Client: I want a nanobody against a bacterial MmcQ/YjbR family DNA-binding protein. What chemical problem does the site pose?

Consultant: It is largely helical and polar, with an exposed tryptophan among acidic side chains and arginines on another helix. A binder must cover the ring while accommodating the charges. Every structure and binding outcome I describe is computed, and none is measured.

Client: The target sequence is: MTFDEVRQIVLAWRGVEEGTSYGTPALKVRRKILARLREDGDTLVVKGVGPDERAWLIESEPDVYYVTDHYVGWPIVLVRLSAASPDAVTNLLRREWEAIVPAKWREAGDAS

My starting design is: QVQLQESGGGLVQAGDSLRLSCTTSGSGIRVYDMGWFRQAPGEEREFGASIKRGGSTYYADSVKGRFTISRDNAKNTVYLQMNSLKAEDTAVYYCAAHITPLVTGSPARLYWGQGTQVTVSS

This is the structural model for those sequences.
């Protein structure tokens, strides 16, 4: 997938706005970074991924997920968008969005 | 929501084999990627092995060739066969289930069991 596809999906979520972070595109909600594109134009910086889950993702899909020394101490995984499935990326970003927004925003999206 | 229960831990001697089981309740394991982590005393929890719902397996370098993960979807059970055990394999072993739901907008989830102690005496 591409960052344009990420943008198209995630901007539909309540409160999500586009901006920049470190000179590259970022998606934000309530002034917090939801996702950021790295300078290579293909790697997404994804938050809310602790060390155990990150190890799981990297060990299971090393062509998609990685981390650098800069990020290893943070709850972050790096995602190669060109190798990633849209559903996997969307689900990780949805979790971070739900961690940021009020509970009532999450309920508004529930069909049941 | 899935609940995970490990069994089969115990005290063994170096060179022995041991088989861990992890049984699920609720949704069944068919929709989950399943795995095992371990935590030695005073250490951070580390990845051991995983098996995707399609059957592909992955191992940490420290256990490759000695450990085998498998799943039986009909019994809602995942196994870890541990051969040629070493003292450094002494840890609490945690079963884990990971889902990246196929439904757009549904959040990813990582679920944990309570852990089972494996002690390898030299």

Consultant: I number each chain sequentially, without an antibody scheme. The binder's F37, F47, A96, H98 and L110 gather around the target's W56, while its R45 and K52 pair with target D52 and E61. Mutations are always on the binder, and each design is compared with the template, the best so far.

Client: V103, in CDR3, has no steady target contact. Where does V103Q stand against the template?

Consultant: Level with it in predicted binding, so valine stays. Glutamine finds no partner either, which probably explains the indifference.

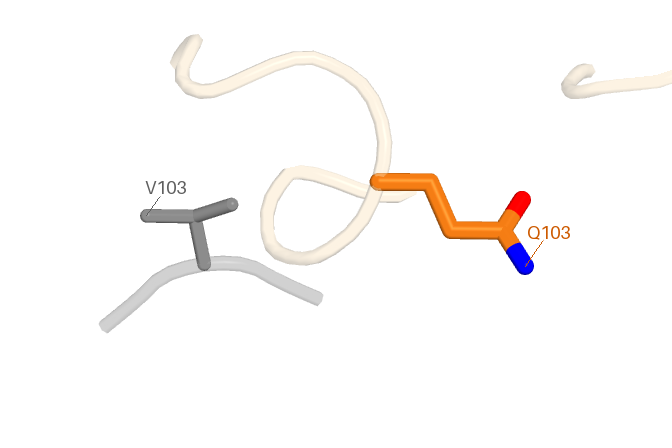
V103Q with the old binder laid onto the new pose, old side chain gray and new orange; target residues, blue in close-ups, are too distant to appear. Throughout, dashed lines are the polar contacts of just the one model drawn; the description keeps to bonds found in a majority of the models.

Client: R109, in CDR3, grazes target R95. Would you keep R109E or drop it?

Consultant: Drop it; predicted binding suffers. Glutamate only brushes target E53 and R95, and the binder's P101 leaves target N91 as L102 moves in. An acid may sit poorly so near E53.

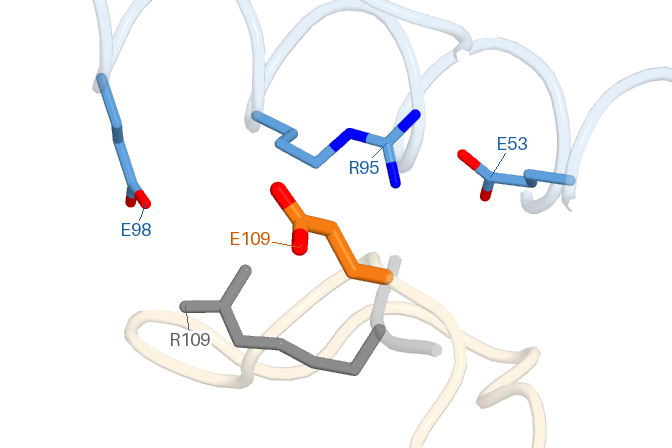
R109E with target E53, R95 and E98.

Client: G105, also in CDR3, has no lasting contact. What does G105R do to affinity?

Consultant: Predicted affinity holds steady, and glycine stays. Arginine makes no stable contact, so its charge apparently goes unused.

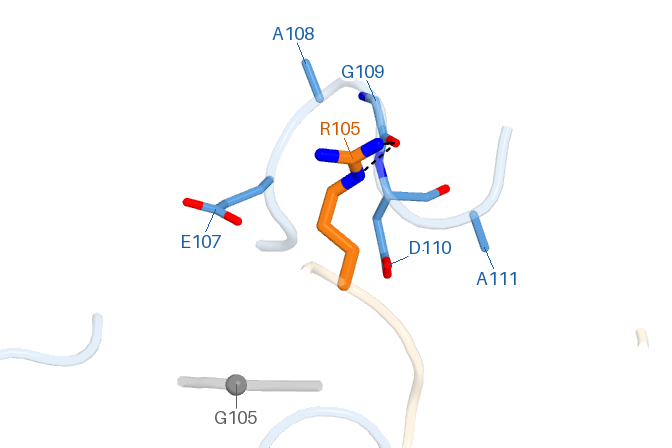
G105R with the old binder laid onto the new pose, beside target residues E107 to A111.

Client: A96, at the base of CDR3, rests against target W56. Would A96L lose grip?

Consultant: Yes, its predicted grip loosens, and no reliable pose emerges. Alanine already reaches the ring, so leucine probably crowds it.

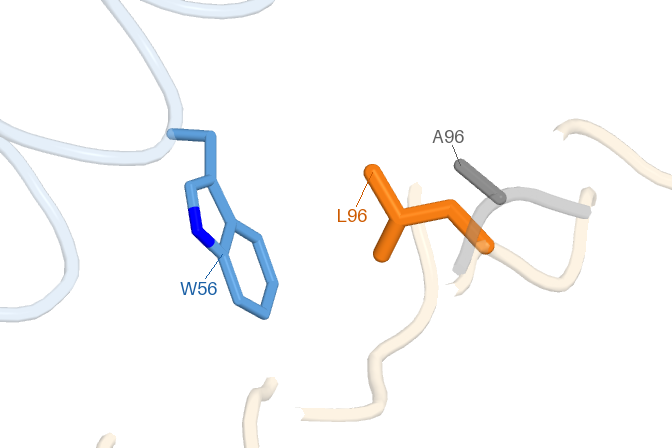
A96L with target W56.

Client: The binder's A108, in CDR3, lies against target N91. Would ordering A108T give me a better binder?

Consultant: Yes, a better one by prediction, and it becomes the template. Threonine touches both N91 and L92 of the target, and its backbone hydrogen-bonds to R95. A small polar side chain seems to fit this helix more closely.

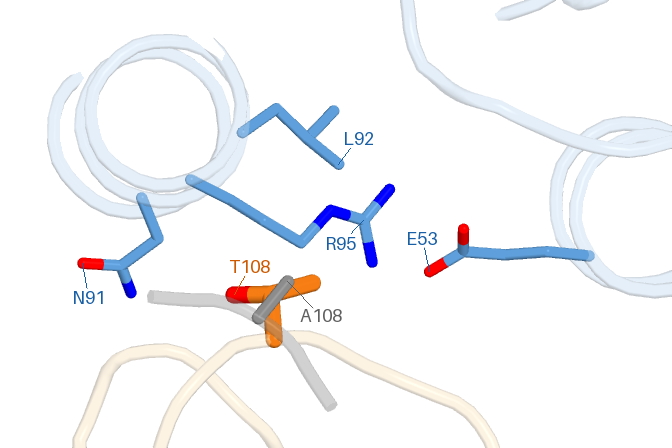
A108T with target E53, N91, L92 and R95.

Client: Y58, in CDR2, sits against target S60. Does Y58H leave binding intact?

Consultant: Yes, and predicted binding improves greatly, making this the template. Histidine contacts target E59 and S60 and hydrogen-bonds to the S60 backbone. In CDR3, V103 and T104 gain hydrogen bonds to target N91 and D87, though T108 loses its bond to R95. Tyrosine made similar local contacts in the starting design, so the smaller ring may help by letting the whole binder settle differently.

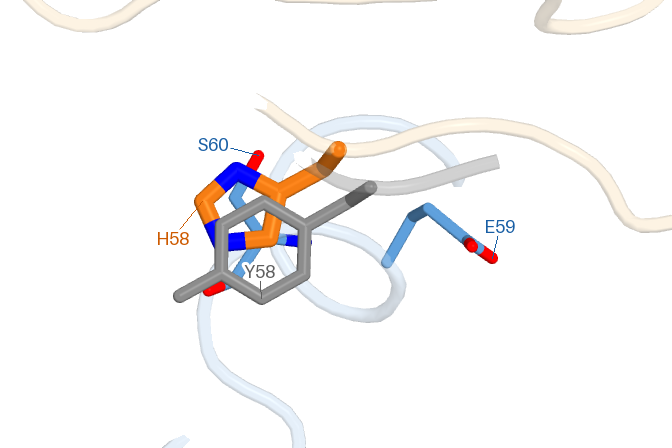
Y58H with target E59 and S60.

Client: P101, in CDR3, touches target N91 and bonds to it through the backbone. Where does P101I stand?

Consultant: Far behind the template in the predictions. Isoleucine hardly reaches N91, the pose moves, and the binder's V103 and T104 lose their hydrogen bonds. Proline's rigidity probably holds this loop in shape.

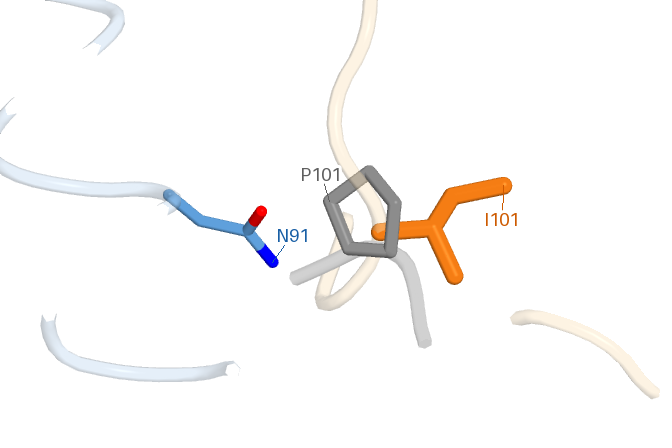
P101I with target N91.

Client: V103 now hydrogen-bonds to target N91 through its backbone. Keep V103K or drop it?

Consultant: Either way; predicted binding doesn't shift, so valine stays. Lysine keeps the same bond, suggesting that the main chain does the work here.

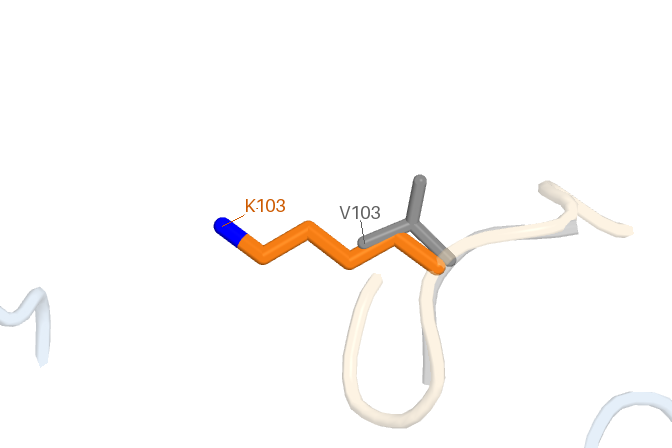
V103K, with no target residue near enough to draw.

Client: D33 in CDR1 grazes target W56; in CDR3, L102 grazes target D87 and R109 forms a salt bridge with E98. What do D33F, L102K and R109L together do to affinity?

Consultant: They lower predicted affinity sharply, leaving no trustworthy pose. Crowding W56 or removing the salt bridge could be responsible, but this design cannot separate the causes.

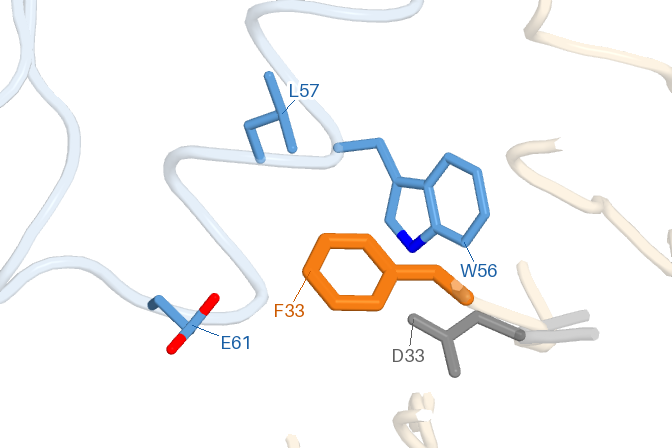
D33F with target W56, L57 and E61.

Client: In CDR3, T104 touches target I9 and T90 and bonds to D87, S106 bonds to N91 through its backbone, and T108 bonds to N91 and L92. Would T104L, S106T and T108S together lose grip?

Consultant: Yes, the modelled grip loosens greatly. L104 has no steady contact and T106 barely reaches the target, though S108 bonds to N91 and R95. The binder's P101, V103 and G105 lose their backbone bonds to N91. The loop seems to peel away, but I cannot single out a mutation.

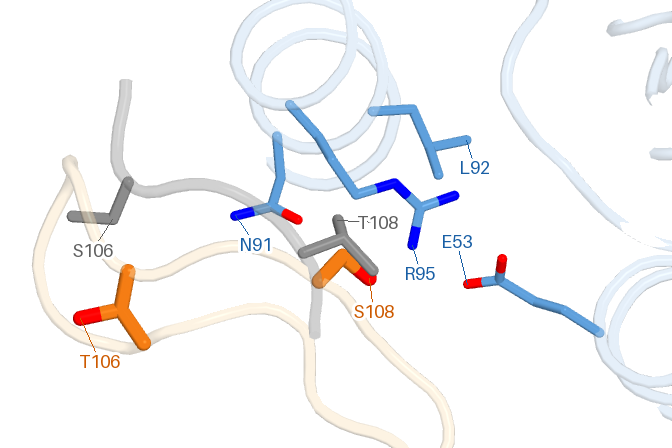
T108S and S106T with target E53, N91, L92 and R95.

Client: The binder's Y59, in CDR2, only brushes the target's E59. Would ordering Y59L give me a better binder?

Consultant: No, a much worse one is predicted. Leucine has no steady contact, and the binder's P101 and T108 lose contacts with target N91 and L92. The local contacts don't explain so large a loss; tyrosine may support the nanobody's own structure.

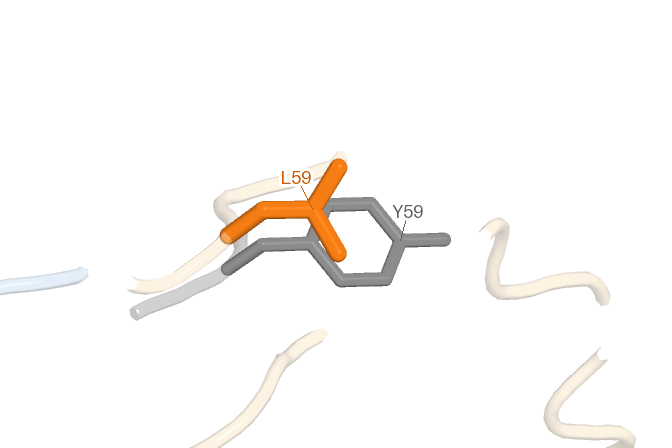
Y59L, with no target residue within drawing range.

Client: A97, at the base of CDR3, just reaches target W56. Does A97S leave binding intact?

Consultant: No, it impairs predicted binding. Serine loses that touch, neighbouring A96 leaves W56, and P101 and V103 lose their bonds to target N91. A hydroxyl may disturb the loop's footing.

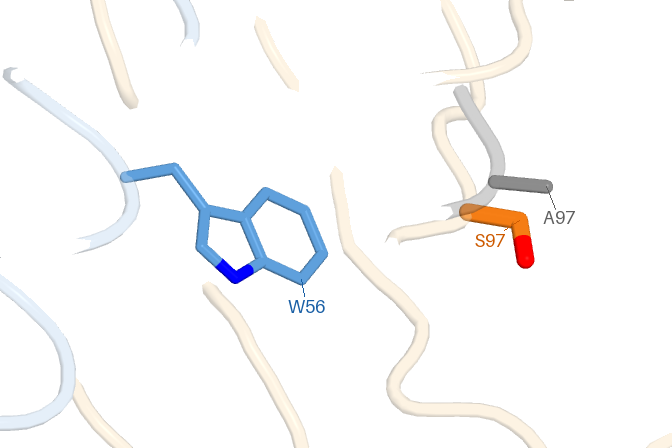
A97S with target W56.

Client: H58 contacts target E59 and S60, V103 bonds to N91, and T108 bonds to N91 and L92. Where does a design with H58Y, V103Y and T108P stand?

Consultant: Far behind the template, as computed. Y58 keeps histidine's contacts, Y103 has none that last, and P108 lies against target N91 and R95. The binder's A96 and T104 also lose contacts. Undoing the helpful histidine plausibly contributes, and proline lacks a backbone NH, but the effects are entangled.

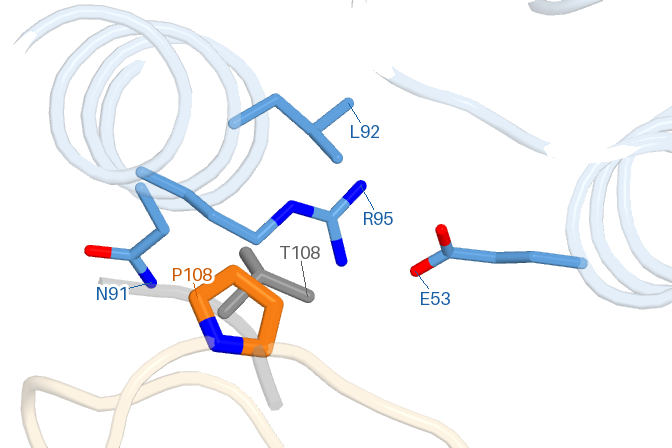
T108P with target E53, N91, L92 and R95.

Client: In this template, G105 has a backbone hydrogen bond to target N91. Keep G105Y or drop it?

Consultant: Drop it; predicted binding suffers badly. Tyrosine reaches target W13, but the N91 bond goes, as do contacts from the binder's V103 and T104. Arginine was tolerated when this position was unengaged, so glycine may matter only once the loop lies against the helix.

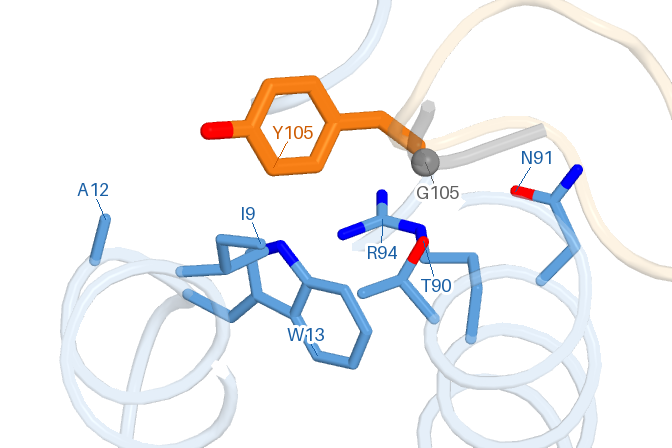
G105Y with target I9, A12, W13, T90, N91 and R94.

Client: S106 also bonds to target N91 through its backbone. What does S106T alone do to affinity?

Consultant: It lowers predicted affinity steeply. Threonine makes no steady contact, and the binder's V103 and T104 come loose again. Its branch probably distorts a tight turn. This mutation could have been enough to sink the earlier design containing it.

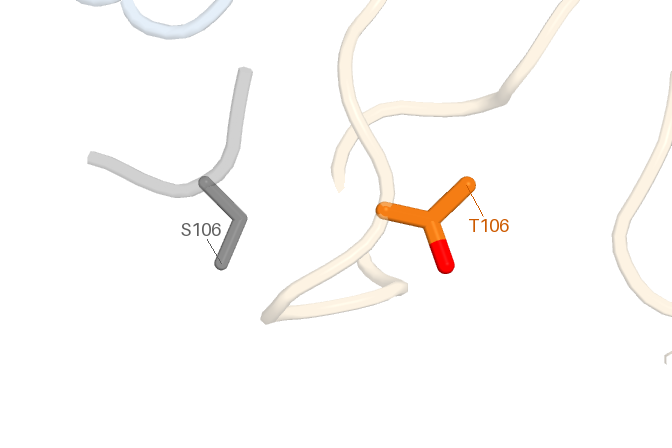
S106T with the old binder laid onto the new pose and no target residue close enough to show.

Client: Y32 in CDR1 and the binder's S56 in CDR2 have no steady contacts, while V103 bonds to target N91. Would Y32K, S56K and V103A together lose grip?

Consultant: No, the predicted grip tightens, and this becomes the template. None of the new residues holds a steady contact. Elsewhere, the binder's D33 touches target W56 and S50 hydrogen-bonds to it, while P101 loses its bond to N91. The lysines may favor this acidic face at a distance, but no single mutation can take the credit.

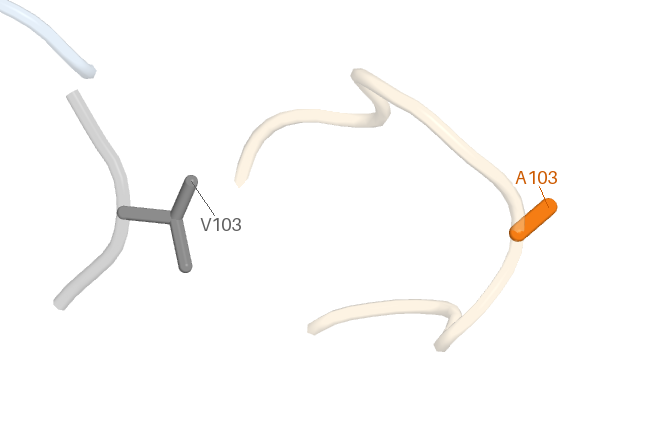
V103A with the old binder laid onto the new pose and no target residue near enough to draw.

Client: The binder's L110, in CDR3, lies against target E53 and W56. Would ordering L110E give me a better binder?

Consultant: No, a far worse one by prediction, with no dependable pose. Glutamate likely removes nonpolar cover from W56 while putting a negative charge beside E53.

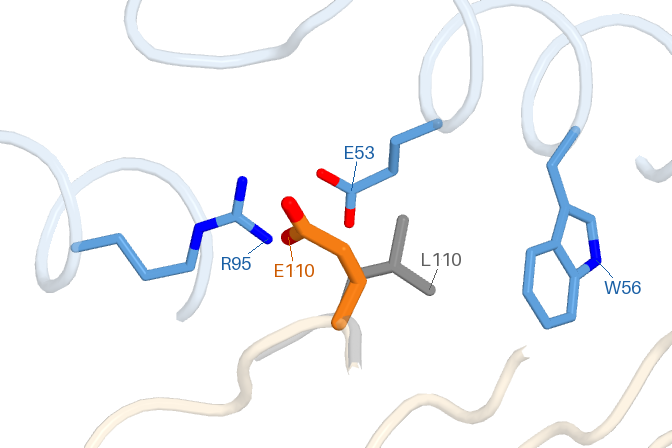
L110E laid onto the earlier design's pose, with target E53, W56 and R95.

Client: H58 touches target S60 and bonds to its backbone. Does H58L leave binding intact?

Consultant: No, it severely impairs predicted binding. Leucine makes no steady contact and the pose shifts. The binder's F47 and D33 leave target W56, and R45 trades its salt bridge with D52 for a place near the like-charged R95. Histidine and tyrosine can both donate a side-chain hydrogen bond, whereas leucine cannot, which may remove an anchor.

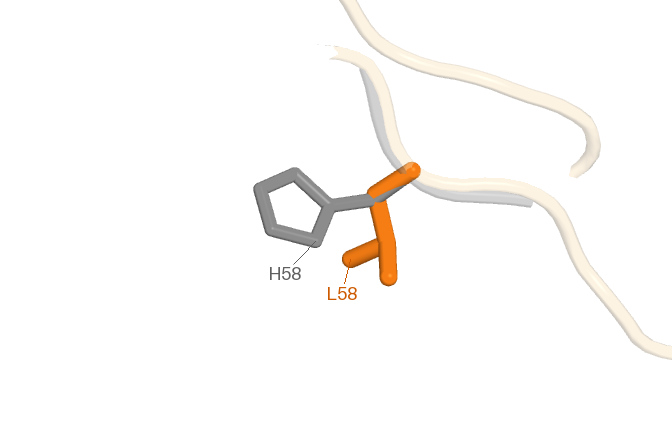
H58L with the old binder laid onto the new pose and no target residue within drawing range.

Client: T108 now bonds to target N91 through its backbone. Where does T108S stand?

Consultant: Level with the template in predicted binding, so threonine stays. Serine keeps that bond and also reaches N91 with its side chain. Threonine's methyl group appears dispensable here.

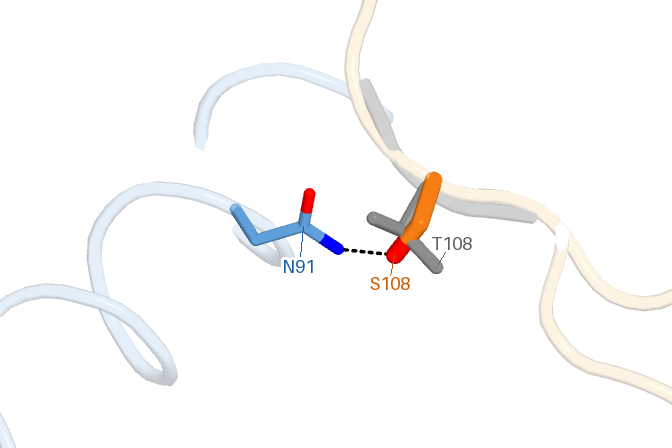
T108S with target N91.

Client: Which design is best overall?

Consultant: The one carrying A108T, Y58H, Y32K, S56K and V103A. It is predicted to bind far better than the start, with a confidently modelled interface.

Its sequence is: QVQLQESGGGLVQAGDSLRLSCTTSGSGIRVKDMGWFRQAPGEEREFGASIKRGGKTHYADSVKGRFTISRDNAKNTVYLQMNSLKAEDTAVYYCAAHITPLATGSPTRLYWGQGTQVTVSS

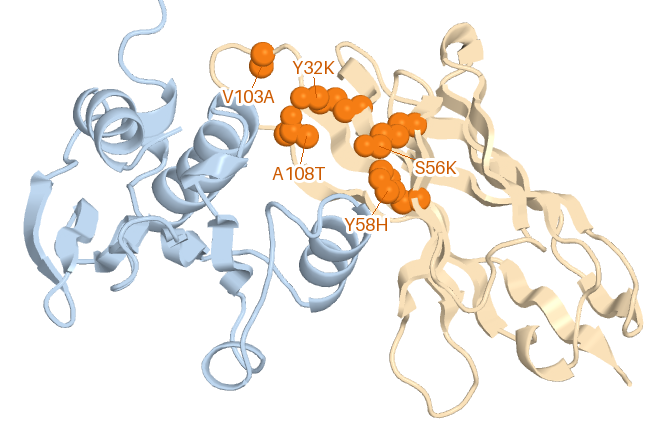
The final complex, target pale blue and binder pale orange, with side chains that differ from the start as orange spheres.

Client: So what does this target want from a binder?

Consultant: The predictions favor enclosing target W56 with the binder's F37, F47, H98 and a nonpolar L110, with small alanines at 96 and 97. Around that core, the models pair binder R45, K52 and R109 with target D52, E61 and E98. At binder position 58 they favor histidine, bonded to the backbone of target S60, with tyrosine retained at 59.

Along the target helix carrying N91 and R95, they favor a CDR3 that keeps P101, G105 and S106, with threonine or serine at 108. Position 103 is more forgiving. They argue against acids at binder positions 109 and 110, leucine at 58 or 96, and added bulk in the CDR3 turn once it lies against the target.